The starting design was an antibody Fv that sat against a helix and the neighbouring loops of the H15 domain of histone H1 from Eremothecium gossypii. All structures and outcomes were computed, not measured, so each statement about binding is a prediction from a modelled interface.

Target: PLPKYKDLIVEAVVSLAERGGSSRQAIKKFIRDKYAVGAKFDGQFNLAVKRGLEAGELAQPKGPAGSIKLLK

Starting design: VH: QVQLVQSGAEVKKPGSSVKVSCKASGYGSDIYIVSWVRQAPGQGLEYLGIIVPIKGITNYNEKFKGRVTITADKSTSTAYMELSSLRSEDTAVYYCAREDFVVNESGESTDVWGQGTMVTVSS VL: DVVMTQSPLSLPVTLGQPASISCRSSQSLVESNGDTKLYWFQQRPGQSPRRLIYEVSNRASGVPDRFSGSGSGTDFTLKISRVEAEDVGVYYCMQSQGSTATFGQGTKLEIK

Here is the predicted structure of the unmutated complex.
């Protein structure tokens, strides 16, 4: 079974090891390369980013197109 | 706050190896990057590579790939950099630097550097 | 391989006057999502480096507001609006696209 999308985002950001966080595209690619994702992946991913931003668990200081960072 | 303390100065012969340690103390996130940077006498900064200890992920400057190994021991909060096949040109101060992967509200990560370790390679 | 070129390499400045340091990359540092991972570091004599500016223009905590960063693409600038004695040292730009990094050669700032 697929882990929670929030946990997948955290795993991707850490594993990519890019200073300043990673783009949505890089994070999605990491997840797709490692996990078998379903047809609803893009929607579920976008929702998880939105929820993480609202919950103060993720940050996207440069707006929706910018890199995703982990927030403490 | 996190502090980084590096191992002491070393004098090495050409062809040998050196292993420098970088021990963290104090409070910090368990998701972080440790970088290694060196500086030859009178010269600029040169990047060697990184480790992300929680996942064991490493990435090396291609110039040093094959001679540099970066490891970490999470139980002791210590990172290591080993440089093999030493040459006189490897004489430098070696720094570790730590950056917490988790940012503050401004998007800023922490930035902490060790005191540096002088490695002298001479015949 | 991204090459970072700084100018000038030596910068004597009269106390209280402005200083400007240029950093040029061999290729654009703007990532597809618009991010630019360009950093400035200061190394005072006998000390370890410290970060001054992250991601082009953001001042790190504890860095006085007389320091500012700007630029885009391949051309970046660090400015000190009014040089103080404590600003003596060597300044480095650094690019960090992906997980690799490259420093410029450094600019030595001195009070003349």

Numbering is sequential along each chain. Binder residues are marked HC (heavy chain) or LC (light chain), and unmarked residues belong to the target.

Target R19 was held by a salt bridge from HC E99 and hydrogen bonds from HC S35 and LC S96, while LC K37 bonded to its backbone. In CDR-H3, HC F101 rested on V13, V14 and A17, and HC V103 paired backbone to backbone with L70 and K72. LC N33 and LC D35 hydrogen-bonded to S67, and LC E55 formed salt bridges with K62 and K69.

## Mutant 1

HC I57L/E105M was combined with LC S96W. HC I57 had rested on S15, HC E105 had grazed L71, and LC S96 had hydrogen-bonded to R19. The predicted effect was strongly negative, and no reliable pose emerged. Tryptophan may have crowded R19, although no edit was tested alone.

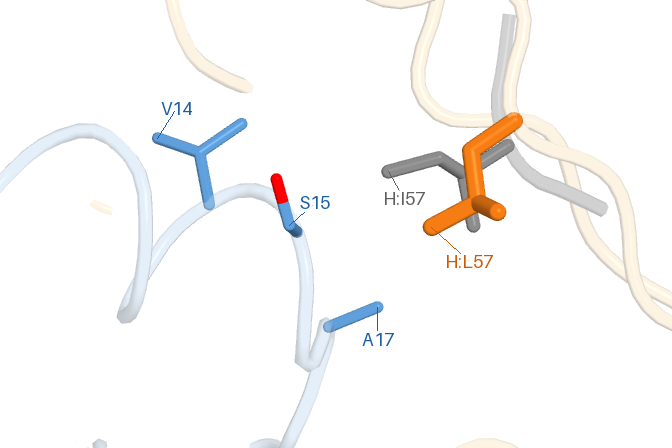
HC I57L near V14, S15 and A17, with the old side chain gray, the new one orange and target residues blue. Here and below, any dashes link polar atoms that lie close in one sampled model; only those that persist from model to model count as bonds in the text.

## Mutant 2

HC S35K/K55S/E99Q/V103E replaced both heavy-chain partners of R19, a lysine skirting the helix, and the valine lying against K69 and L71. The modelled interface deteriorated severely, leaving the binder's placement uncertain. Removing a negative charge and adding a positive one beside an arginine was a plausible cause.

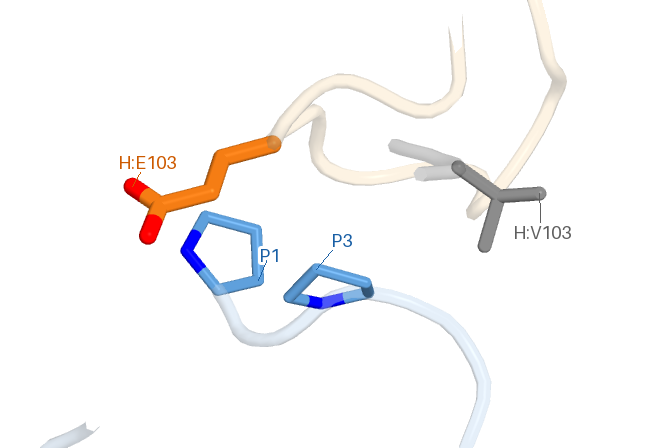
HC V103E with target P1 and P3, the old binder overlaid on the new pose.

## Mutant 3

HC F101M and LC N33D/K37D changed the ring on the helix, an asparagine contacting S23 and S67, and the lysine bonded to the R19 and G21 backbone. The predicted effect was probably negative. HC M101 kept only V14, and LC D37 lost the backbone bonds, whereas LC D33 preserved its contacts. Aspartate cannot donate hydrogen bonds to carbonyls as lysine does, which may have contributed.

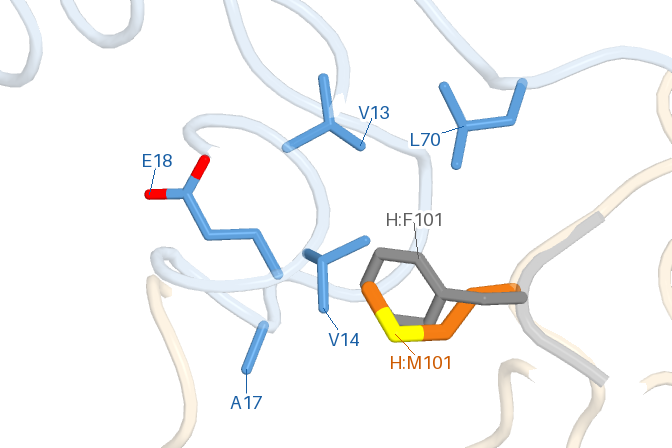
HC F101M beside V13, V14, A17, E18 and L70.

## Mutant 4

The edits were HC I33W/G107Q and LC G98H. HC I33 and LC G98 had lain at the edge of contact near A17, and the HC G107 backbone had bonded to K69. A large negative effect was predicted, with no dependable pose. Every edit added bulk, suggesting a lack of room or a need for glycine's flexibility.

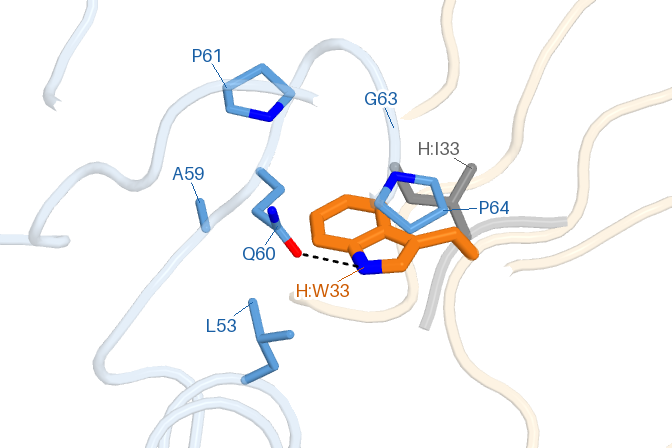
HC I33W with target L53, A59, Q60, P61, G63 and P64, the old binder overlaid on the new pose.

## Mutant 5

HC K55N/I57Q/F101H placed neutral polar side chains along the V13 to A17 stretch, and LC G98Y replaced a glycine that brushed A17 to R19. The modelled interface was about as good as before. HC Q57 and HC H101 bonded to the backbone of S15 and E18, respectively, but HC G107 lost its bond to K69. Gains and losses may have cancelled, and the edits were not kept.

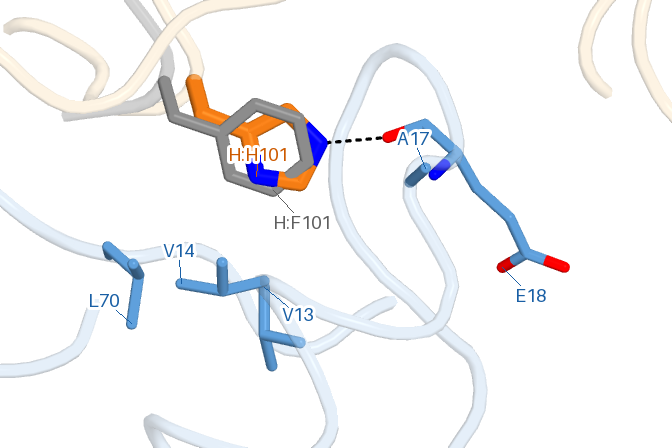
HC F101H beside V13, V14, A17, E18 and L70.

## Mutant 6

HC I31K/V103T altered packing on V14 and on K69 and L71, while LC K37T/S96Y altered partners of R19. The modelled interface deteriorated. HC K31 still met V14 and LC Y96 still bonded to R19, but LC T37 no longer held the loop backbone. HC T103 kept the backbone pairing without valine's packing. Either loss could have mattered.

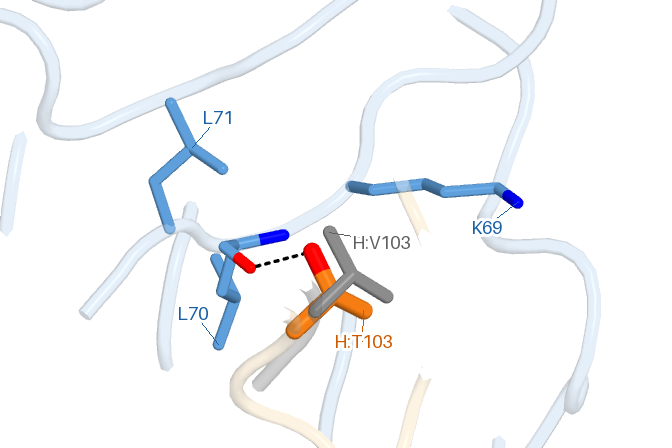
HC V103T beside K69, L70 and L71.

## Mutant 7

HC K55F and LC D35I/S96Y replaced the lysine near the helix and hydrogen-bond partners of S67 and R19. The predicted effect was sharply negative, and the complex could not be placed with confidence. Isoleucine cannot reproduce aspartate's bonds to S67, but the cause remained unresolved.

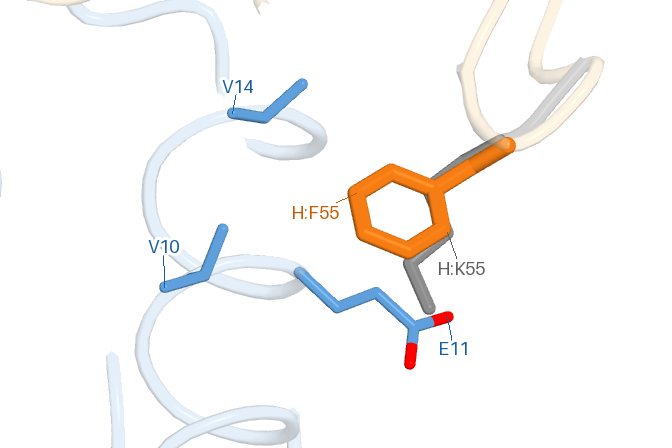
HC K55F with V10, E11 and V14, the old binder overlaid on the new pose.

## Mutant 8

HC I33M/D111E was paired with LC V30L. HC I33 had only grazed A17, and the other positions had no steady contact. The modelled interface improved, and this mutant replaced the starting design as the current lead. HC M33 packed against A17 and R19, while HC E111 and LC L30 stayed off the target. The flexible methionine may have filled a gap, though its share was not isolated.

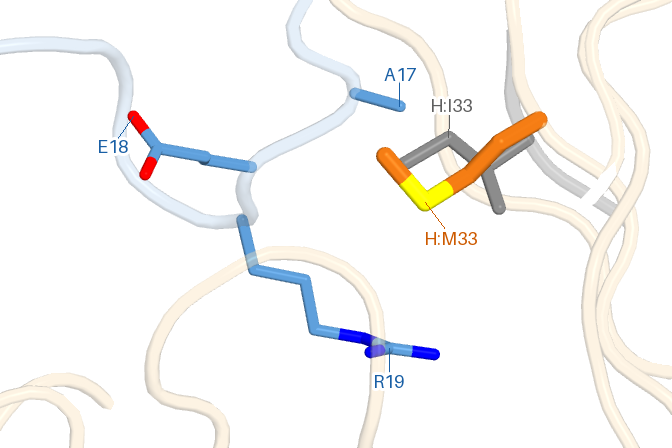
HC I33M beside A17, E18 and R19.

## Mutant 9

HC K55I and LC N33D/K37R/S99L changed the lysine near the helix and residues contacting S67, the R19 loop and A17. The predicted effect was strongly negative. HC I55 packed on the helix, LC R37 kept the backbone bonds and LC L99 stayed on A17. However, LC D33 and LC E31 lay close to E18, and HC S35 lost R19. Repulsion between the acids may have unsettled this region.

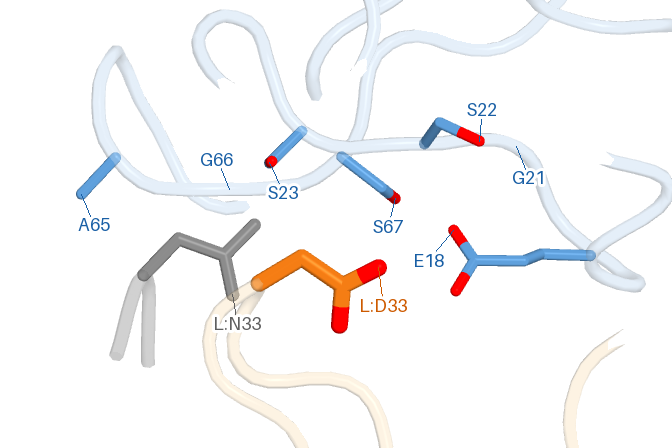
LC N33D among target residues including E18, S23, G66 and S67.

## Mutant 10

In HC E111I with LC E31Q/S99A, only LC S99 had been in steady contact, against A17. The predicted effect was neutral, and the current lead stood. LC A99 merely brushed A17 and R19, and the K62 salt bridge passed from LC E55 to LC D35, suggesting an even exchange.

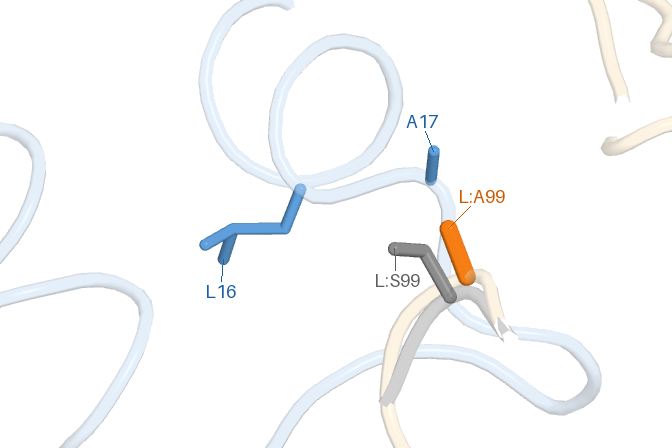
LC S99A beside L16 and A17.

## Mutant 11

HC K55L/F101L changed residues facing the helix, and LC N33D/K37Y changed partners of S67 and the R19 loop. The modelled interface deteriorated greatly, with no trustworthy pose. Losing the lysine's bonds to the loop backbone was one possible reason.

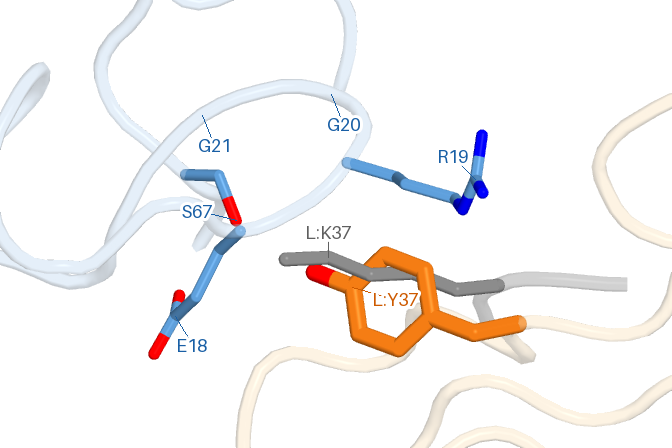
LC K37Y beside E18, R19, G20, G21 and S67.

## Mutant 12

HC M33L replaced the methionine on A17 and R19, and LC T36S/T100S trimmed residues that grazed K62 and R19. A negative effect was predicted. HC L33 retained R19 but not A17, HC S35 lost its bond to R19, and HC F101 left V14. Leucine's branched shape may have fitted this spot less well.

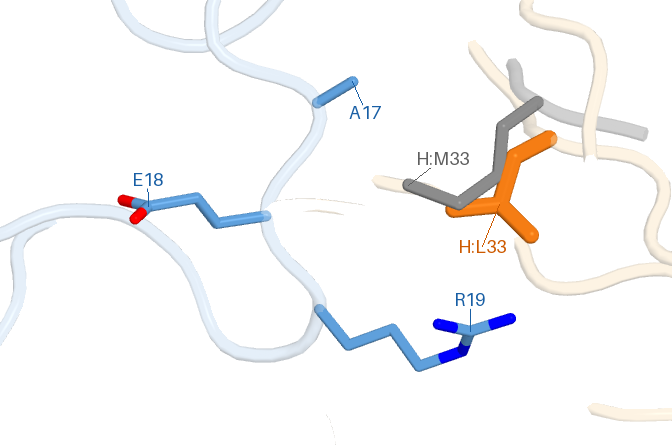
HC M33L beside A17, E18 and R19.

## Mutant 13

HC M33I/F101Q and LC L30V/S99A reversed two earlier edits and replaced the ring on V13, V14 and A17 and the serine on A17. The predicted effect was positive, making this the current lead. HC Q101 packed on V14 and bonded to its backbone, the LC A99 backbone and HC Y47 bonded to R19, and HC I33 rested on A17. Glutamine may suit the exposed carbonyls at a helix end. It could not take sole credit, even though LC S99A had earlier appeared in a neutral mutant.

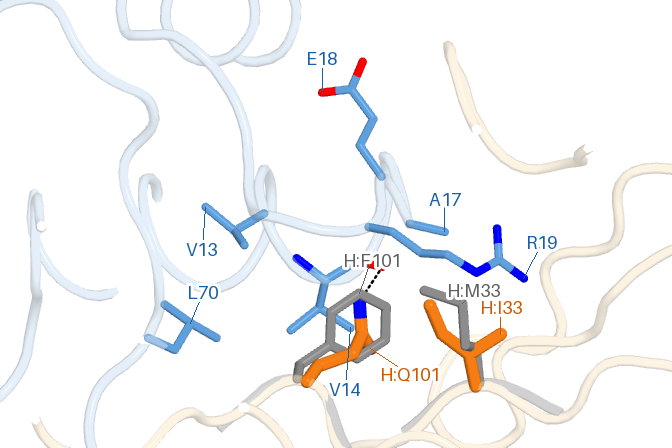
HC F101Q and HC M33I with V13, V14, A17, E18, R19 and L70.

## Mutant 14

HC Q101M/N104V and LC E55Q replaced the glutamine on V14, an asparagine grazing L71, and an acid paired with K69. The modelled interface deteriorated markedly. HC M101 touched V14 without the backbone bond, HC V104 made only marginal contact, and LC Q55 offered K69 a hydrogen bond in place of a salt bridge. The weaker polar contacts probably outweighed new salt bridges elsewhere.

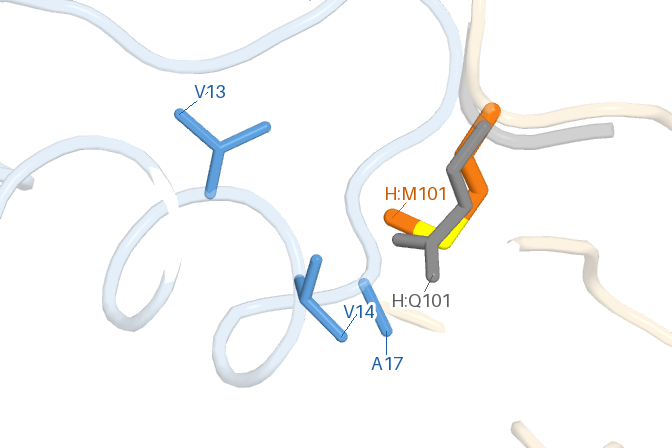
HC Q101M beside V13, V14 and A17.

## Mutant 15

HC E105P came with LC E31Q/Q97H/T100S. HC E105 had brushed L71 and LC T100 had brushed R19, while the others lacked steady contact. The predicted effect was slightly positive, and all four edits entered the current lead. The new residues touched the target lightly at most, and HC Y47 and LC S96 lost their bonds to R19, so the contacts did not explain the gain.

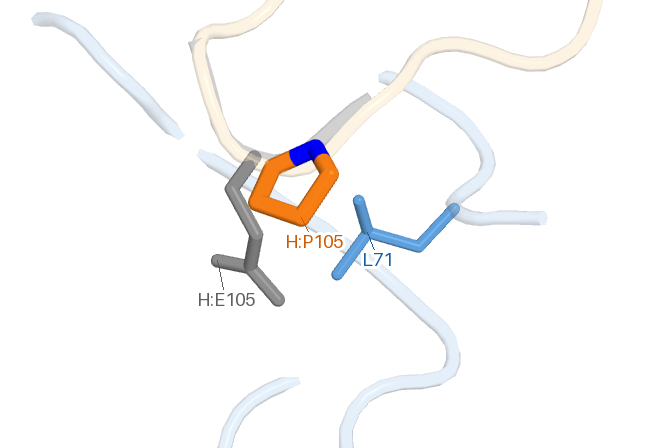
HC E105P beside L71.

## Mutant 16

HC V52F/I57T changed residues near V14 and on S15, and LC E55Y/S96Q changed the K69 salt-bridge partner and a serine against R19. The predicted effect was heavily negative, and no pose was convincing. Lost charge pairing or added bulk could have been responsible.

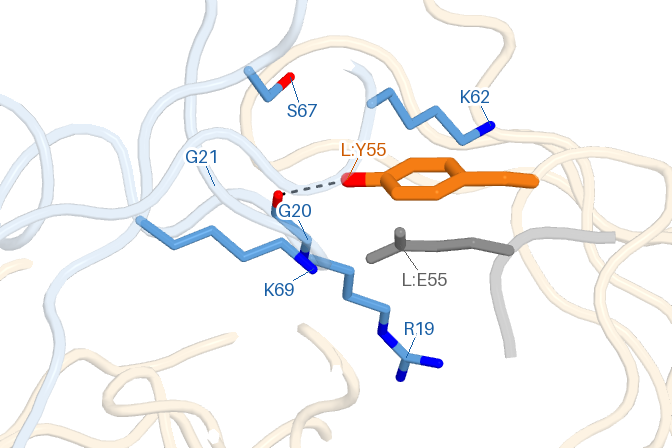
LC E55Y with R19, G20, G21, K62, S67 and K69.

## Mutant 17

HC I33F/K55V/E111D and LC D35N altered packing on A17 and V14, a position off the target, and bonds to S67. The modelled interface deteriorated steeply, and the binder had no clear placement. As with tryptophan earlier, an aromatic ring at HC position 33 may have been too large.

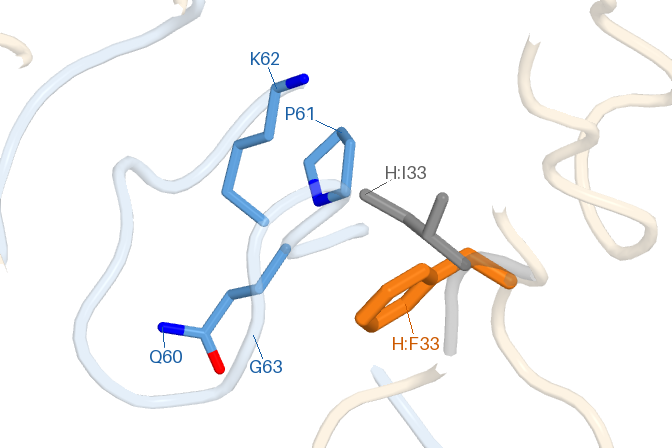
HC I33F with Q60, P61, K62 and G63, the old binder overlaid on the new pose.

## Mutant 18

LC N33D/D35N/T36A/A99R replaced the partners of S67, a threonine grazing K62, and the alanine contacting A17 and R19. Essentially no change was predicted, and the edits were dropped. LC N35 lost the S67 bonds, but LC D33 held both the side chain and backbone of S67, and LC R99 bonded to the S15 and L16 backbone. These contacts appeared to compensate.

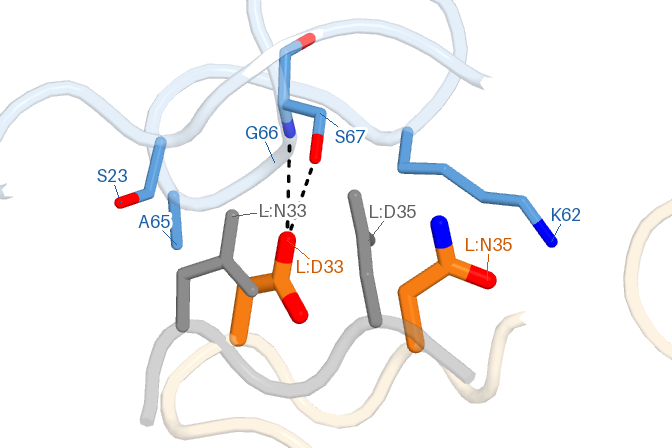
LC N33D/D35N with S23, K62, A65, G66 and S67.

## The final design

Mutant 15 was the best design overall, with a confidently modelled interface predicted to be far better than the starting one. It carried HC F101Q/E105P/D111E and LC E31Q/Q97H/S99A/T100S.

Final design: VH: QVQLVQSGAEVKKPGSSVKVSCKASGYGSDIYIVSWVRQAPGQGLEYLGIIVPIKGITNYNEKFKGRVTITADKSTSTAYMELSSLRSEDTAVYYCAREDQVVNPSGESTEVWGQGTMVTVSS VL: DVVMTQSPLSLPVTLGQPASISCRSSQSLVQSNGDTKLYWFQQRPGQSPRRLIYEVSNRASGVPDRFSGSGSGTDFTLKISRVEAEDVGVYYCMQSHGASATFGQGTKLEIK

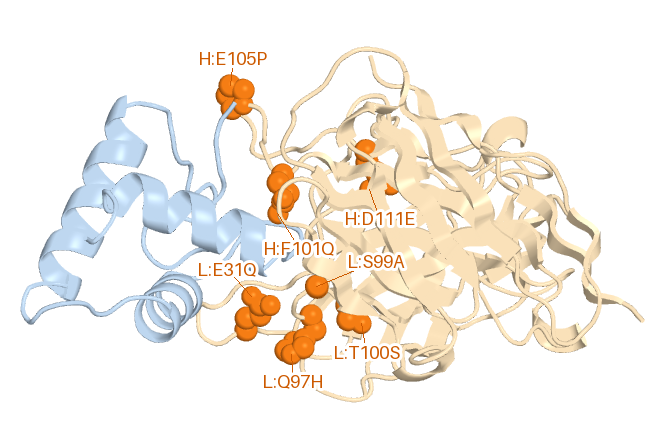
The final complex, with the target pale blue, the binder pale orange and side chains that differ from the start as orange spheres.

The predictions favoured a binder that surrounded R19 with an acid at HC 99 and small residues at HC 35 and LC 96, while lysine at LC 37 held the loop backbone. Along K69 to K72, they favoured valine at HC 103 for packing alongside the backbone pairing, and glutamate at LC 55 for charge pairing. S67 appeared to need a polar partner at LC 33 or LC 35.

At the helix end, the best designs had glutamine at HC 101, which both packed and bonded to the backbone. Isoleucine or methionine suited HC 33 beside A17. Because edits always came in groups, these preferences remained inferences. The predictions argued against aromatic rings at HC 33, bulky residues at LC 96, methionine or leucine at HC 101, acids crowding E18, and replacement of HC E99, LC K37 or LC E55.